A phenylalanine stands exposed on a helix of our target, the HEAT repeat domain-containing protein from Methanobacteriales. Near it lie a tryptophan and a cluster of lysine and arginine side chains, and farther along the surface turns acidic. A 90-residue minibinder lays two helices across this site. Every structure here is computed, and any effect on binding is a prediction rather than a measurement.

Target sequence: MERSIDELIELLNDKDDFVVEDAVGELELRADEALDPLIDALSSRKKSIRLHAATLLGAINDPKAIPALVDTLHDNNKLVRREASTALSRMGEPAVDPLIETLDDEDWRVRGAAAWALGNLGDEKAIPALEKLLDDESGFVKQGAQSAINSIKK

Starting binder: SLKKKIRELLEILRELVDIMNDLEEAEQAFKKFAKKNGVPDEIRREVEERFESEMNDLFEIYDAVKDAADEPKKRRRRRKALGGDDDDDD

The phenylalanine is target F140, and the tryptophan is target W108. Each mutant is built on the running best and compared with it, beginning with the starting binder.

Q: Binder R45, on the second helix, forms a salt bridge with target E137. Binder E49 rests against target W108 and F140 and hydrogen-bonds to S138 and the backbone of G139 and F140. What do R45A and E49D do?

A: Predicted affinity falls, and the mutant is set aside. It has no reliable modelled pose, so its contacts cannot be read. Alanine cannot form the salt bridge, and aspartate may be too short for the hydrogen bonds. Either could be responsible.

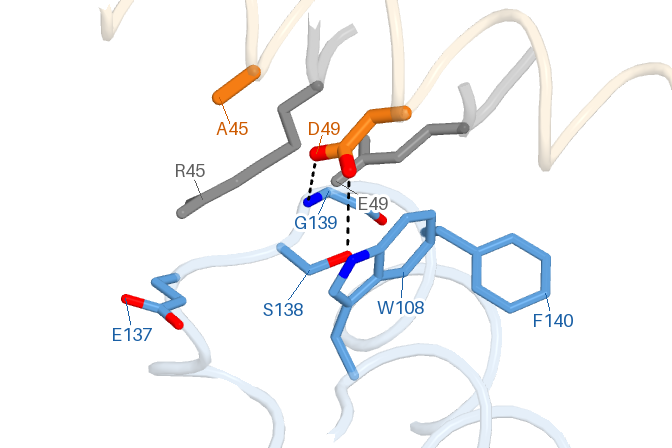
Binder changes E49D and R45A near target W108, E137, S138, G139 and F140, with old side chains gray, new ones orange and target residues blue. Only one of the repeated predictions is pictured each time, with dashes for its possible hydrogen bonds; some don't hold up in repeat predictions, and the text doesn't count them.

Q: On the same helix, E52 pairs with target K78, R81 and R109 and lies against W108 and F140. Binder N56 contacts that phenylalanine too, while S53 only grazes it. How does a mutant with E52D, S53E and N56A fare?

A: It is a far poorer predicted binder, with no dependable placement on the target. A shortened acid may fail to reach its basic partners, though the other changes could contribute.

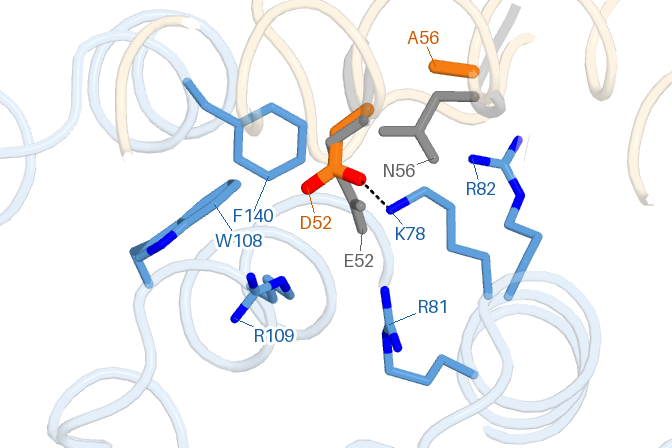
Binder changes E52D and N56A beside target K78, R81, R109, W108 and F140.

Q: On the first helix, K3 brushes target F18 and E24 leans on target K78. On the second, F59 sits against target L79 and R82. What follows from K3L, E24Y and F59Y?

A: The combination is predicted to be strongly deleterious. The model cannot settle on a complex, which leaves the cause open. Both tyrosines add bulk near target K78 and L79, so crowding is one possibility.

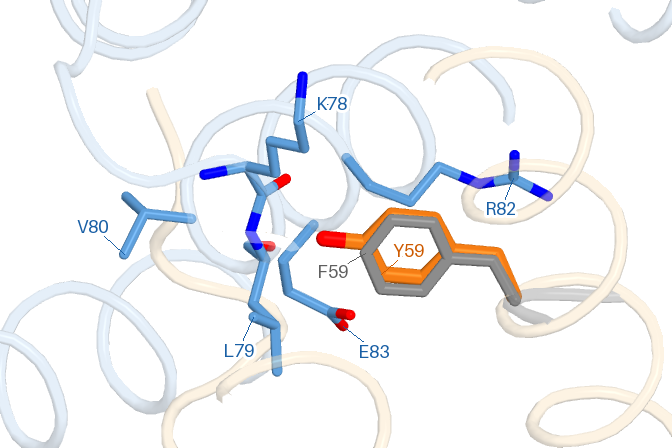
Binder change F59Y, overlaid on the earlier design's pose, near target K78, L79, R82 and E83.

Q: Binder V17 touches target L79, N37 has no lasting target contact, and S53 is at the edge of target F140. What about V17I, N37K and S53F?

A: Predicted affinity rises, and all three changes are carried forward. Binder I17 keeps the leucine contact, K37 stays clear of the target, and F53 now packs against target F140 and Q143. Covering an exposed ring with another ring is a plausible source of the gain, although S53F is not tested alone.

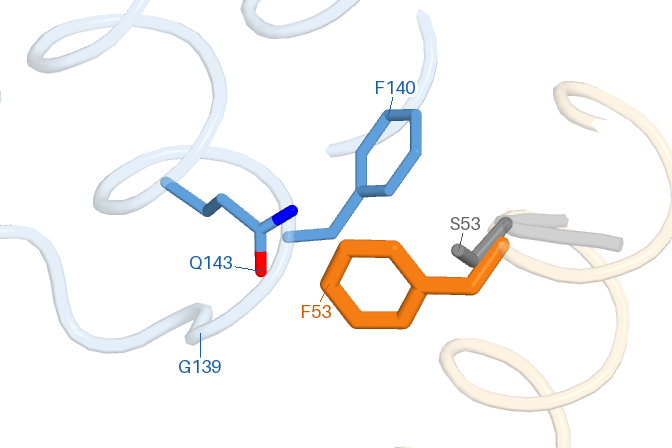
Binder change S53F beside target G139, F140 and Q143.

Q: One turn along, binder N56 contacts target F140, and farther on, K66 hardly reaches target T55. What happens with N56Y and K66R?

A: The pair is predicted to strengthen binding and joins the running best. The tyrosine spans target R82, W116 and F140, while the arginine forms a salt bridge with target E83. Binder K3 and I6 also settle against target F18. A broader aromatic surface and a new charge pair could both help.

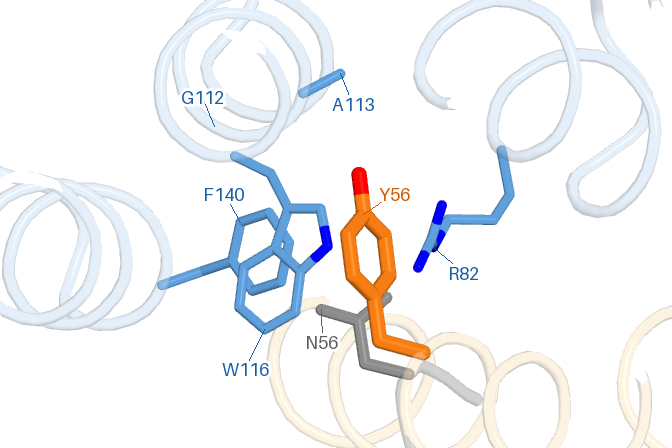
Binder change N56Y among target R82, W116 and F140.

Q: Binder R7 lies on target F18, K31 is close to the like-charged target R109, and F59 now contacts target R82 and E83. Where do R7E, K31E and F59I take us?

A: To a poorer predicted binder, which is dropped. Neither glutamate holds a steady target contact, and I59 touches target L79 and R82. Binder K3 and I6 also leave target F18. Uncovering that ring may cost more than relieving the repulsion gains.

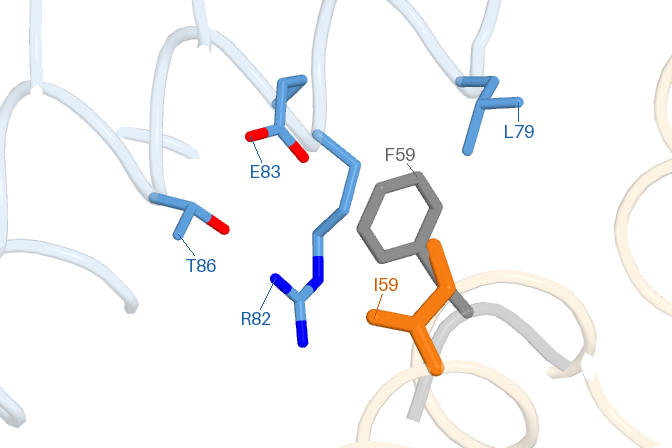
Binder change F59I near target L79, R82, E83 and T86.

Q: Late in the second helix, K73 forms a salt bridge with target E21, while R76 rests on target F18 and pairs with target D22. What is the effect of K73R and R76Y?

A: It is predicted to be beneficial, and both are kept. Binder R73 preserves its salt bridge. Y76 lies against target F18, E21 and D22, with a hydrogen bond to the aspartate replacing the charge pair. Tyrosine probably suits this mixed patch because it offers both a ring and a hydroxyl, but the credit cannot be divided between the changes.

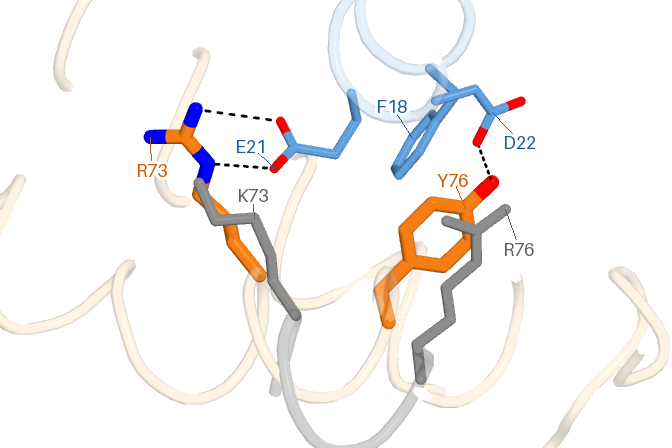
Binder changes R76Y and K73R facing target F18, E21 and D22.

Q: In the running best, binder N21 has lost its hydrogen bond to target K47 and has no steady partner. E24 still leans on target K78. What do N21D and E24Q bring?

A: A better predicted binder, which becomes the running best. Binder D21 forms a salt bridge with target K47, and Q24 hydrogen-bonds to the backbone of target N76 and K78. An amide can donate hydrogen bonds where a carboxylate cannot, so each change seems to match its surroundings.

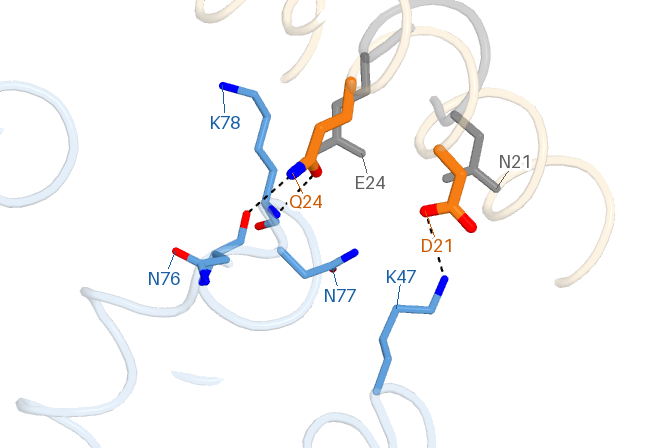
Binder changes E24Q and N21D near target K47, N76, N77 and K78.

Q: Binder Y56 covers target W116 and F140, whereas D88, in the terminal loop, has no regular contact with the target. How do Y56D and D88E compare?

A: Predicted affinity falls, so both are left behind. Binder D56 touches only target F140, and E88 remains without a partner. The missing tyrosine ring, with its contact to the tryptophan, is the likely cause.

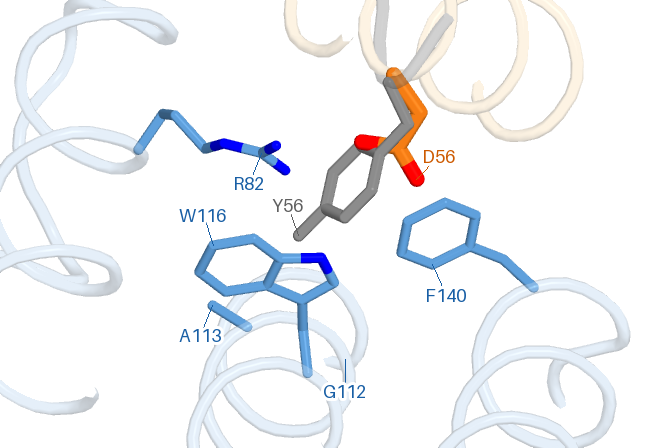
Binder change Y56D beside target R82, W116 and F140.

Q: Binder E46 makes no stable target contact, while E52 bridges target K78, R81 and R109. What comes of E46K and E52N?

A: They are predicted to weaken binding. Binder K46 finds no partner. N52 still touches target W108 and F140, but a hydrogen bond to K78 replaces the salt bridges. This basic cluster appears to favor a full negative charge.

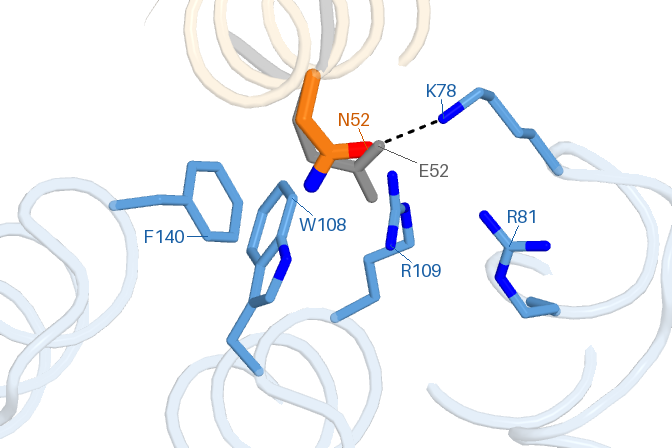
Binder change E52N among target K78, R81, W108, R109 and F140.

Q: Binder D21 pairs with target K47, E49 hydrogen-bonds to target S138 and G139, and R73 pairs with target E21. What if we make D21W, E49K and R73Y?

A: Predicted affinity falls sharply, and no trustworthy pose emerges. Two changes remove charge pairs, and the third puts lysine where an acid accepted hydrogen bonds. Any of these could unsettle the complex.

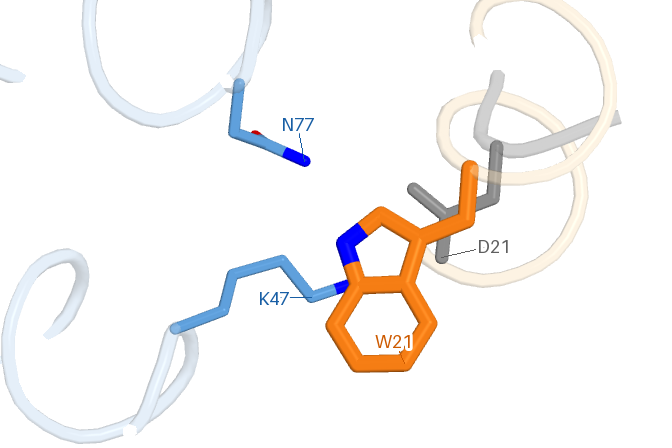
Binder change D21W, superimposed on the earlier design's pose, near target K47 and N77.

Q: Binder Y56 lies on target W116 and F140, and F59 on target K78, L79 and R82. What results from Y56D with F59I?

A: The mutant is a poorer predicted binder. Binder I59 keeps the same neighbors, and D56 gains salt bridges with target K78 and R82, but Q24 and E27 lose hold of that lysine. The new charge pairs apparently cannot make up for the lost rings and contacts.

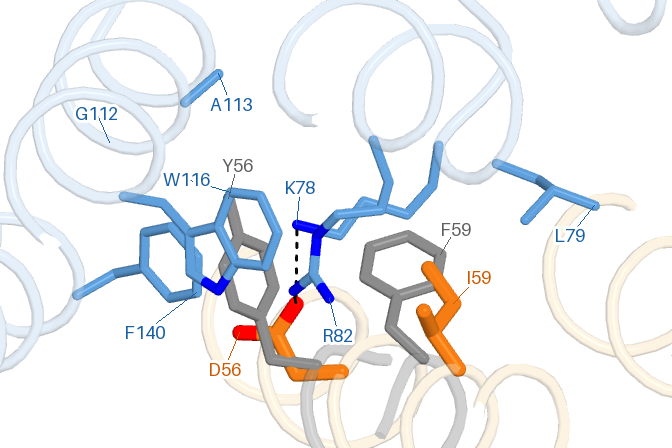
Binder changes Y56D and F59I near target K78, L79, R82, W116 and F140.

Q: Binder E52 holds the basic cluster, and D63 pairs with target R82 while sitting close to the acidic target E83. What do E52N and D63E do together?

A: They are predicted to be deleterious. Binder E63 keeps its salt bridge and adds a hydrogen bond to target T86. N52 again gives up the salt bridges, and binder E27 loses target R109. With E52N common to two setbacks, its lost charge is the likelier explanation.

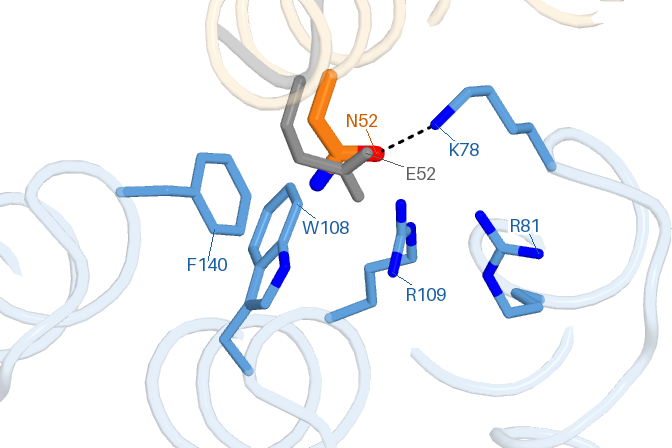
Binder change E52N beside target K78, R81, W108, R109 and F140.

Q: Binder R7 rests on target F18, and Y56 on target W116 and F140. How does R7E combine with Y56D?

A: The pair is predicted to weaken binding greatly. Binder D56 leaves the tryptophan and pairs with target R82, which binder D63 loses. E7 still touches target F18, so contacts alone do not explain the size of the drop. An acid there may be repelled by the acidic target residues around the ring.

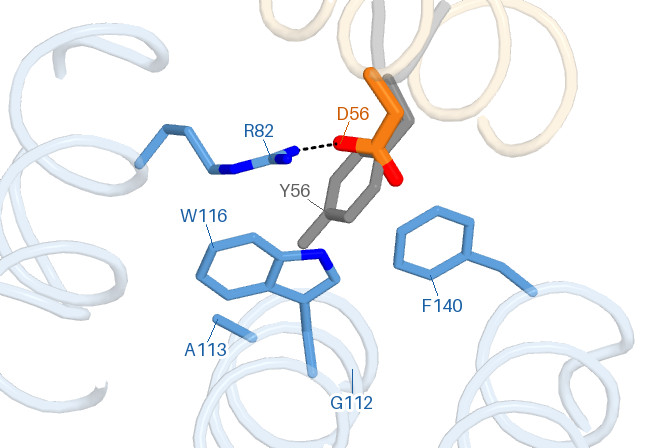
Binder change Y56D near target R82, W116 and F140.

Q: Binder E27 forms salt bridges with target K78 and R109. Binder R66 pairs with target E83, though it is also near target R90. What happens with E27R and R66Y?

A: Predicted affinity falls, and the running best stands. Binder R27 faces the like charge of target R109, and Y66 scarcely touches target T55. Binder D21 also shifts from target K47 to K78. Broken charge pairs on both helices probably account for the decline.

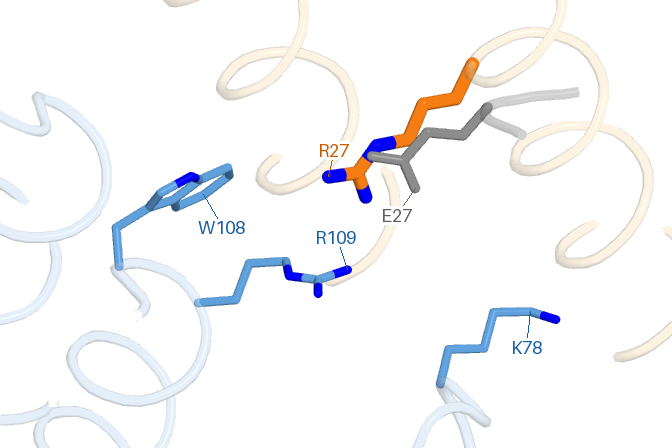
Binder change E27R near target K78, W108 and R109.

The best design overall is the mutant that added N21D and E24Q to V17I, N37K, S53F, N56Y, K66R, K73R and R76Y. It is a far better predicted binder than the starting design, and its interface is modelled with confidence.

Final binder: SLKKKIRELLEILRELIDIMDDLQEAEQAFKKFAKKKGVPDEIRREVEERFEFEMYDLFEIYDAVRDAADEPRKRYRRRKALGGDDDDDD

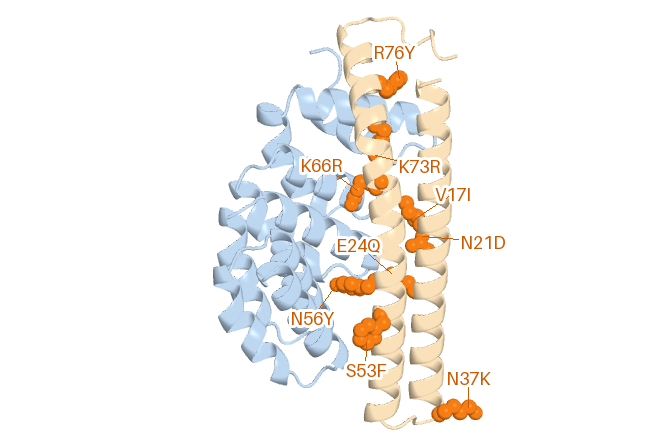
The whole final complex, with the target pale blue, the binder pale orange and side chains that differ from the start as orange spheres.

What does this target want from a binder? The predictions favor rings over its exposed aromatics: binder F53 and Y56 on target F140 and W116, and binder Y76 on target F18. They favor nonpolar side chains at binder positions 17, 20 and 59 around target L79. Acids belong opposite the basic patch, with binder E52 and E27 at the K78 and R109 cluster, D21 at target K47, and E60 and D63 at target R82. Binder E49 and Q24 supply backbone hydrogen bonds, while R66, R73 and R77 meet the target's acids.

The predictions disfavor shortening or neutralizing binder E52, shortening or reversing the charge of E49, trading Y56 for aspartate, and placing an acid at position 7 or a base at 27. Because the changes always came in groups, the firmest lessons are those that recur: keep the tyrosine at 56 and the glutamate at 52.